Client: Which surface does this minibinder cover? The target is a YbaB/EbfC family nucleoid-associated protein from Bacillus.

Target sequence: MNESRFEKLRSDVFSYFNNEEFEPIEVTEKELVTLTIDENFQVKNLSIQANTNSFDIYQLEKGLIVAFNKAVQKVADLHGKRLSETILKNRSN

Starting binder, 89 residues: MDIYEKLVEAMEKKDLFNALARSLSSGEIVVTYGDKDYRKVLRKDSNGKLYLVLDDKDEEEGSEIPKKLKQEILDLIDELEEEEKKEEQ

In silico complex, binder last:
Amino acid sequence: MNESRFEKLRSDVFSYFNNEEFEPIEVTEKELVTLTIDENFQVKNLSIQANTNSFDIYQLEKGLIVAFNKAVQKVADLHGKRLSETILKNRSN
Amino acid sequence: MDIYEKLVEAMEKKDLFNALARSLSSGEIVVTYGDKDYRKVLRKDSNGKLYLVLDDKDEEEGSEIPKKLKQEILDLIDELEEEEKKEEQ
Repeated sequence: MNESRFEKLRSDVFSYFNNEEFEPIEVTEKELVTLTIDENFQVKNLSIQANTNSFDIYQLEKGLIVAFNKAVQKVADLHGKRLSETILKNRSN
Repeated sequence: MDIYEKLVEAMEKKDLFNALARSLSSGEIVVTYGDKDYRKVLRKDSNGKLYLVLDDKDEEEGSEIPKKLKQEILDLIDELEEEEKKEEQ
């Protein structure tokens, strides 16, 4: 049986999630909201630019939702790409 | 195709990462005042509203997302292993 092959694959996946760090991903929406998000889907920084023409809570809410959804998608895309690249790069052990 | 390539193909077929992104997307944002450091976390409650909160040092709800994703991938590896055992029989 080739159980050691599958155990190594499991180990490589664990290693990815334990060691993978992204540079913070930054998203800016309509010059109103800038946020950064990390590989764990945690917002690390949020900046709200209060000097827009007519600031209101509705535009802030929309900006935050759009920015967050874009950031989440970018993190998800990076995980899909980097997990594949990392485990394929490390399989030769 | 080796088992690493089979895993990559299986993850793509299930669209795991896009499904996670869709599940986290959408909702209304509620800015919470009363937290000393409100810039740390966007969270979604059961109603789909997002909160800007600092979790204490315990960010388990955020950290639970990577744990569930990891477990789904491990389950795919288990399925690949079971499939190979059937082919040996």

Consultant: It covers a broad, mostly helical surface. The binder's first and third helices meet the target's N-terminal helix, its first and second lie against the long C-terminal helix, and its strands reach the region around target Leu46. All structures and binding outcomes here are computed, so none should be taken as a laboratory measurement. Each candidate is compared with the template, the best design so far.

Client: What does K40W do?

Consultant: Binder Lys40, in a loop, only grazes target Val43. The candidate is predicted to bind worse. Tryptophan finds no lasting partner, and target Ile65 trades its contact with binder Ile29 for one with binder Leu50. The bulky ring may shift the fit without adding anything itself.

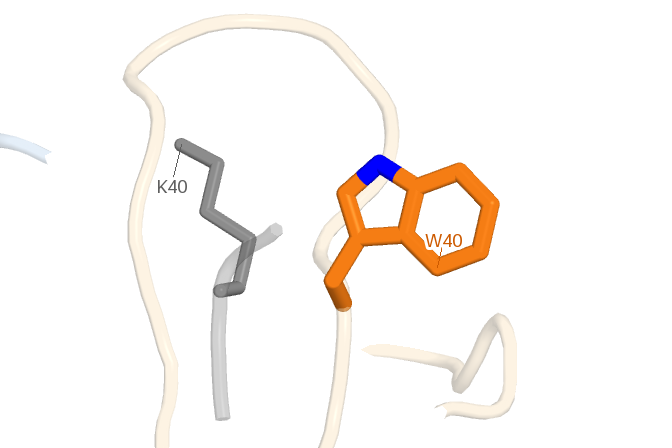
K40W, with the old binder overlaid on the new pose, shows the old side chain in gray and the new in orange, with no target residue (blue in other close-ups) near enough to draw. These views use one predicted model apiece and draw its polar contacts as dashes; some don't hold up in repeat predictions, and the text doesn't count them.

Client: How about I77K with E81A?

Consultant: In the third helix, binder Ile77 rests against target Leu9 and Arg10, while binder Glu81 touches target Phe6 and forms a salt bridge with that arginine. This pair is predicted to bind far worse, and no reliable pose emerges. Placing lysine near arginine while removing an acid plausibly causes repulsion, but neither substitution can be blamed alone.

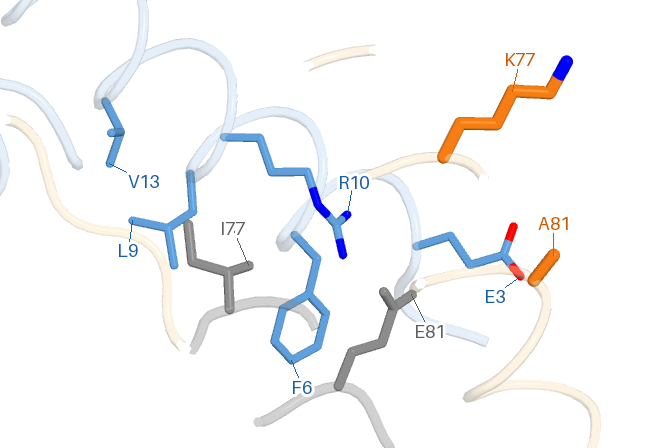
I77K and E81A are overlaid on the earlier pose, beside target Glu3, Phe6, Leu9, Arg10 and Val13.

Client: And E5A with L7I, in the first helix?

Consultant: Binder Glu5 forms a salt bridge with target Arg91, and binder Leu7 touches target Leu9. The candidate is predicted to bind much worse. The alanine just brushes target Leu88, while the isoleucine meets target Leu9 and Ile87. The salt bridge is gone, as is the hydrogen bond from binder Tyr4 to target Asp12. Those polar losses may outweigh the added packing.

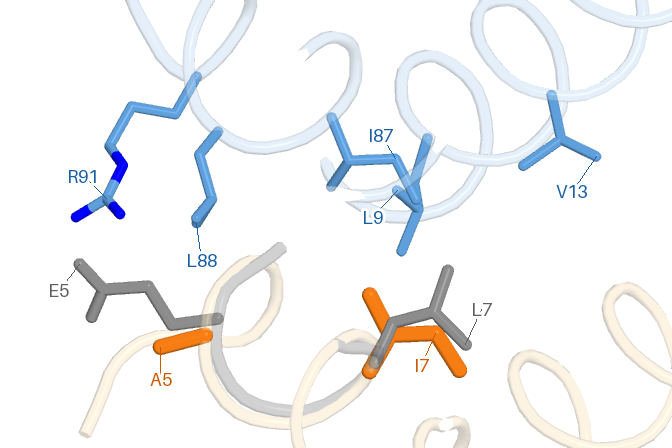
E5A and L7I appear with target Leu9, Val13, Ile87, Leu88 and Arg91.

Client: What happens with Y4L?

Consultant: Binder Tyr4 lies among target Leu9, Asp12, Ile87 and Arg91, hydrogen bonding to the aspartate. With leucine, the design is predicted to bind far worse. Its placement is too uncertain to read contacts from, but leucine lacks the ring and hydroxyl that probably let tyrosine span both target helices.

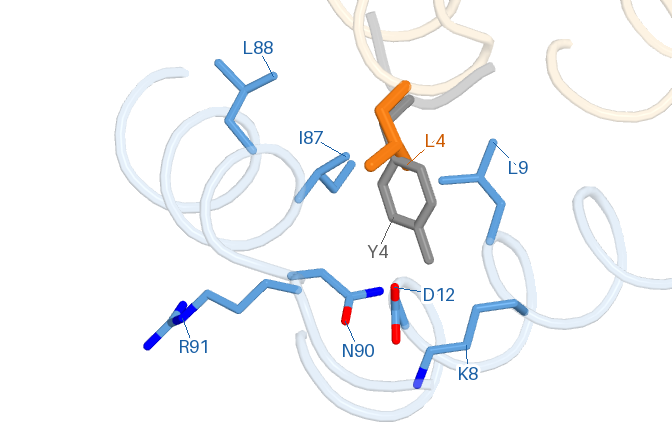
Y4L is shown among target residues including Leu9, Asp12, Ile87 and Arg91.

Client: What about E60N?

Consultant: Binder Glu60, in the third helix, has no consistent contact with the target. This candidate is predicted to bind better and becomes the template. Asparagine has no such contact either, so the interface doesn't explain the gain. An indirect effect of removing the negative charge is one possibility.

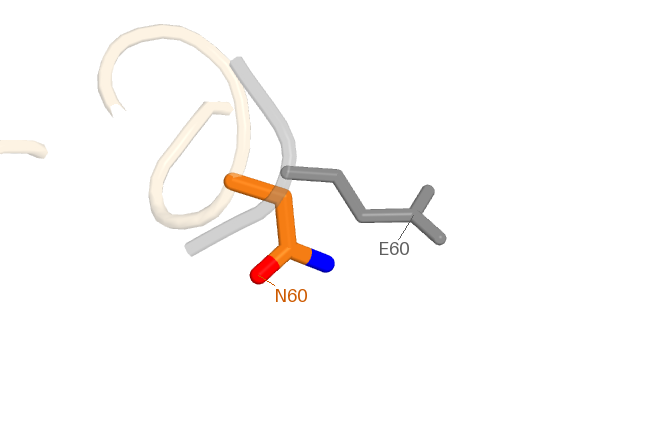
E60N is shown with no target residue close enough to draw.

Client: How does I3T fare?

Consultant: Binder Ile3, in the first helix, nestles against target Arg5, Phe6 and Leu9. The threonine version is predicted to bind worse. Of those partners it keeps only Phe6, suggesting that a smaller, more polar side chain covers this patch poorly. Elsewhere, binder Ile73 gains target Leu83, but binder Glu81 comes near the like charge of target Glu3.

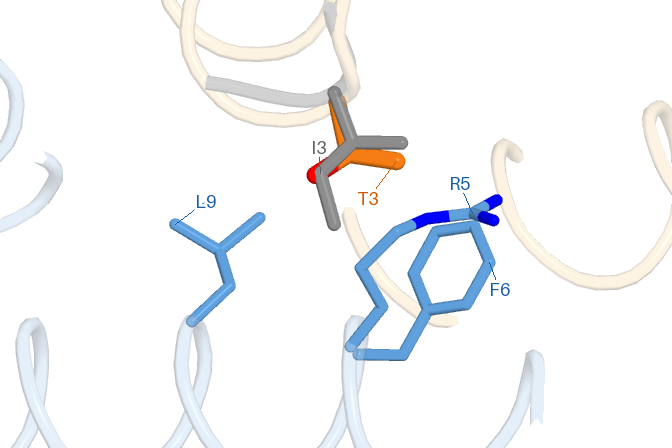
I3T appears beside target Arg5, Phe6 and Leu9.

Client: What comes of I73Y with I77D?

Consultant: Along the third helix, binder Ile73 touches target Val13 and Phe17, and binder Ile77 touches target Leu9 and Arg10. The result is predicted to bind far worse, with no trustworthy pose. Tyrosine may crowd its site, and aspartate may bury a charge against leucine, though their effects can't be separated.

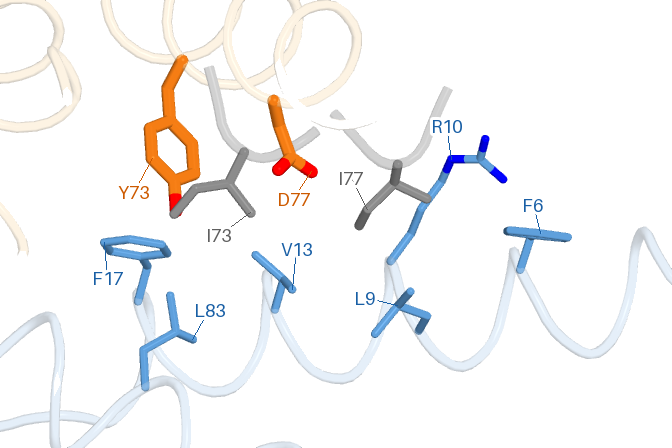
I73Y and I77D are overlaid on the earlier pose, near target Leu9, Arg10, Val13 and Phe17.

Client: And P66L with K70H, in the same helix?

Consultant: Binder Pro66 touches target Asn40, and binder Lys70 lies against target Phe14 and Phe17. This candidate is predicted to bind better, so both substitutions join E60N in the template. Leucine keeps target Asn40 and also reaches target Phe17, Phe41 and His79, while histidine keeps lysine's partners. Filling that aromatic pocket is a likely reason, although histidine may contribute too.

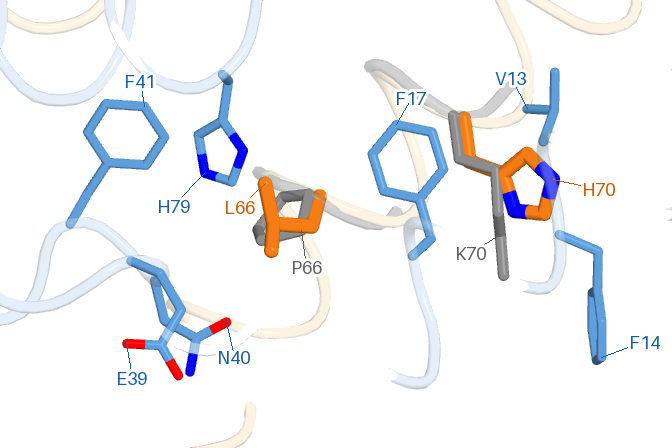
P66L and K70H are shown with target Phe14, Phe17, Asn40, Phe41 and His79.

Client: What does Y4N do?

Consultant: Binder Tyr4 still links target Leu9 and Asp12 with target Ile87 and Arg91. With asparagine there, the candidate is predicted to bind far worse. It touches target Ile87 and Arg91 and hydrogen bonds to the former's backbone, but loses target Leu9 and Asp12. Like leucine, it seems unable to replace tyrosine's reach across both helices.

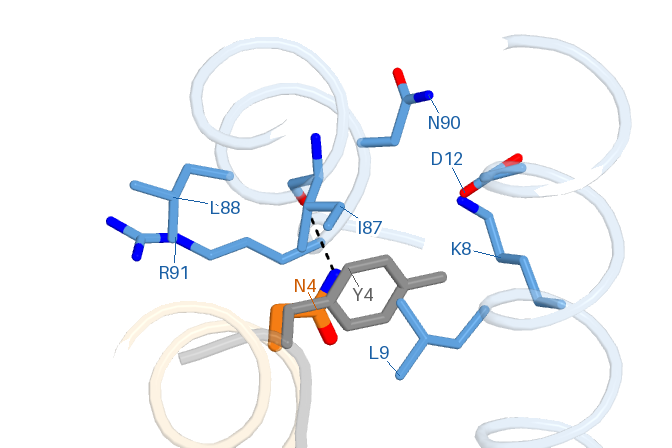
Y4N appears among target residues including Leu9, Asp12, Ile87 and Arg91.

Client: How about L42I?

Consultant: In the current template, binder Leu42, on the first strand, only skims target Ile48 and Leu60. Predicted binding is about the same, and the template stays. Isoleucine retains a faint contact with target Leu60, so the position is probably too peripheral for branching to matter much.

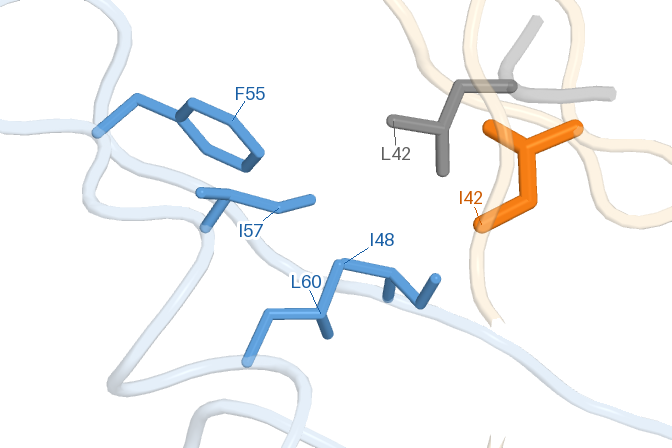
L42I is shown with target Ile48, Phe55, Ile57 and Leu60.

Client: What about L69I with D75K?

Consultant: In the third helix, binder Leu69 leans on target Phe17, while binder Asp75 has no regular target partner. Together they give a design predicted to bind worse. Isoleucine still meets target Phe17, and lysine stays unengaged. Packing elsewhere shows both gains and a loss, leaving no clear explanation.

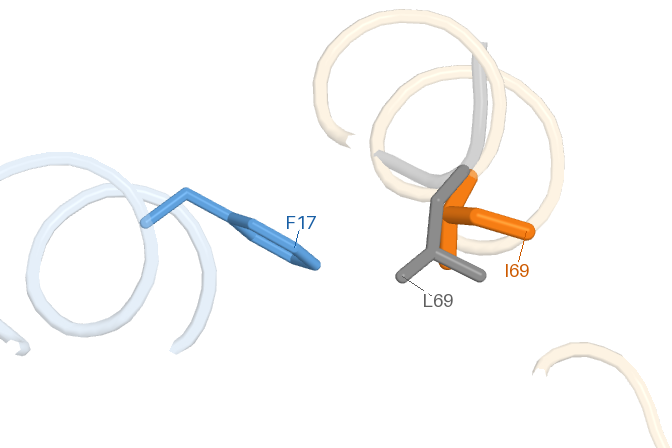
L69I appears next to target Phe17.

Client: And L54M?

Consultant: Binder Leu54, in a loop, sits against target Val43. The candidate is predicted to bind about as well as the template and isn't carried forward. Methionine holds no stable contact, and binder Leu50 loses target Ile48, which suggests that these contacts contribute little.

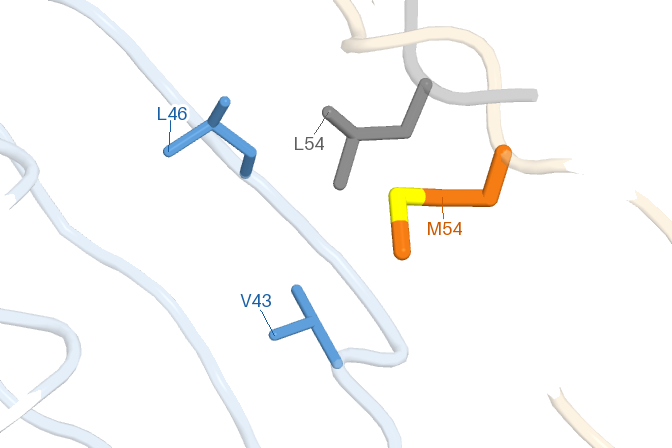
L54M is shown with target Val43 and Leu46.

Client: What happens with E61D?

Consultant: Binder Glu61, in the third helix, makes glancing contact with target Gln42. Predicted binding is essentially unchanged, so glutamate stays. Aspartate keeps the charge and the same light touch, so length probably matters little here.

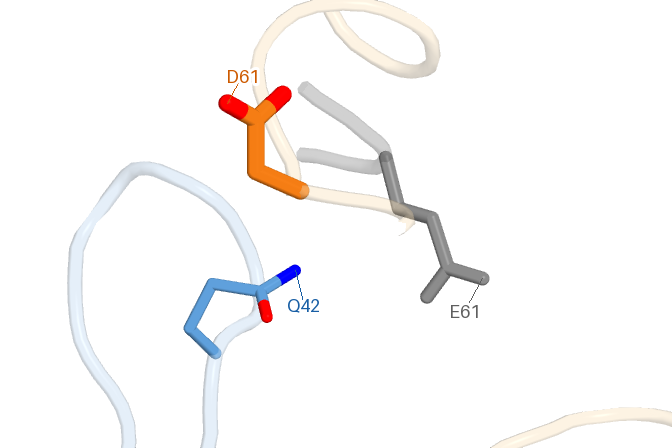
E61D appears beside target Gln42.

Client: How does L66H with H70M fare?

Consultant: Binder Leu66 contacts target Phe17, Asn40, Phe41 and His79, and binder His70 contacts target Phe14 and Phe17. This pair is predicted to bind worse. The new histidine keeps target Phe17 and hydrogen bonds to target Asn40, but gives up target Phe41 and His79. Methionine keeps its predecessor's partners. The hydrogen bond may not repay the lost packing, though neither substitution is isolated.

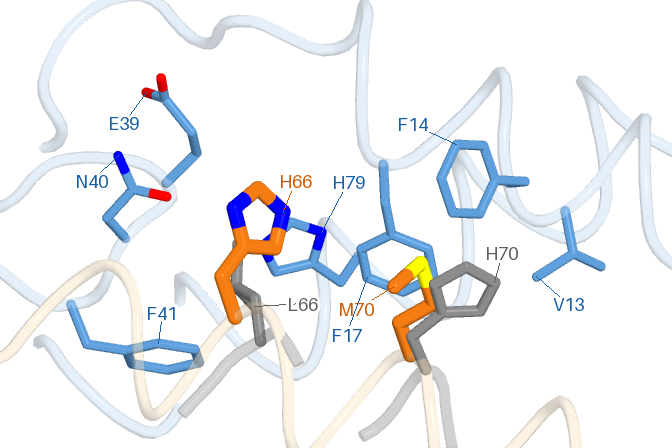
L66H and H70M are shown with target Phe14, Phe17, Asn40, Phe41 and His79.

Client: What about I77L?

Consultant: Binder Ile77 sits against target Leu9 and Arg10. The leucine candidate is predicted to bind far worse. It keeps both partners and adds target Phe6, but binder Tyr4 loses its packing and hydrogen bond with target Asp12. Different branching may nudge the helices out of alignment, making shape important as well as hydrophobicity.

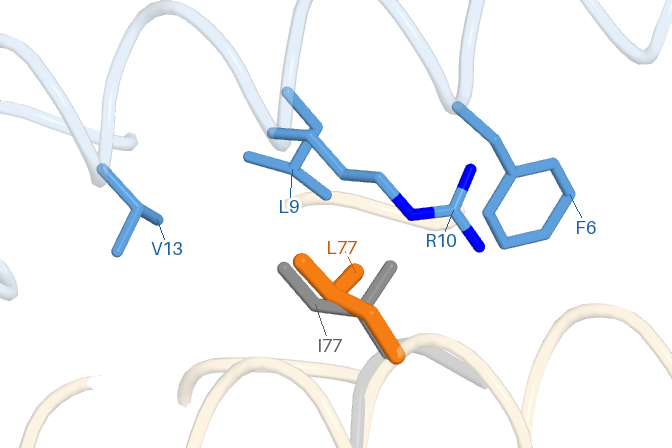
I77L appears with target Phe6, Leu9, Arg10 and Val13.

Client: And A19S with E28G?

Consultant: Neither binder Ala19, in the second helix, nor binder Glu28, in a loop, consistently touches the target. The candidate is predicted to bind about equally well, and the template is retained. Serine stays unengaged, and glycine only brushes target Ile65 and Phe68, probably too lightly to matter.

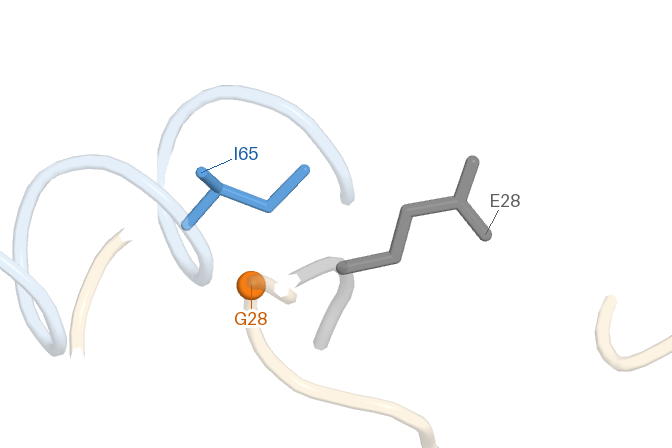
E28G is shown near target Ile65.

Client: Which design comes out best overall?

Consultant: The one carrying E60N, P66L and K70H. It is predicted to bind far better than the starting binder, and its interface is modelled with confidence.

Final sequence: MDIYEKLVEAMEKKDLFNALARSLSSGEIVVTYGDKDYRKVLRKDSNGKLYLVLDDKDENEGSEILKKLHQEILDLIDELEEEEKKEEQ

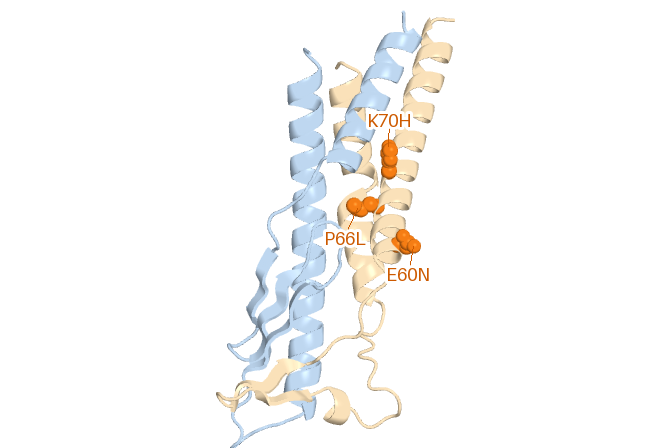
The whole final complex shows the target in pale blue and the binder in pale orange, with the side chains changed by E60N, P66L and K70H as orange spheres.

Client: So what does this target want from a binder?

Consultant: On the binder's first helix, the predictions favor Tyr4, with its ring between the target helices and its hydrogen bond to target Asp12, beside a hydrophobic Ile3. On the third helix they favor isoleucine at 77, against target Leu9 and Arg10, and asparagine over glutamate at 60, for unclear reasons.

Evidence from paired substitutions is less direct. It favors binder Leu66 in the pocket of target Phe17, Phe41 and His79, together with binder His70 and Ile73 along the neighboring hydrophobic surface. It also supports keeping acids at binder positions 5 and 81, opposite target Arg91 and Arg10 respectively. The second helix adds contacts, such as binder Leu20 and Leu24 on target Phe41, but their importance is untested.

The predictions argue against shrinking binder residues 3 or 4, putting tryptophan at 40, or replacing Ile77, even with leucine. Charge at 77 and histidine at 66 also look unfavorable, as does L69I with D75K, though these appear only in pairs. The substitutions at peripheral binder positions 19, 28, 42, 54 and 61 make little predicted difference.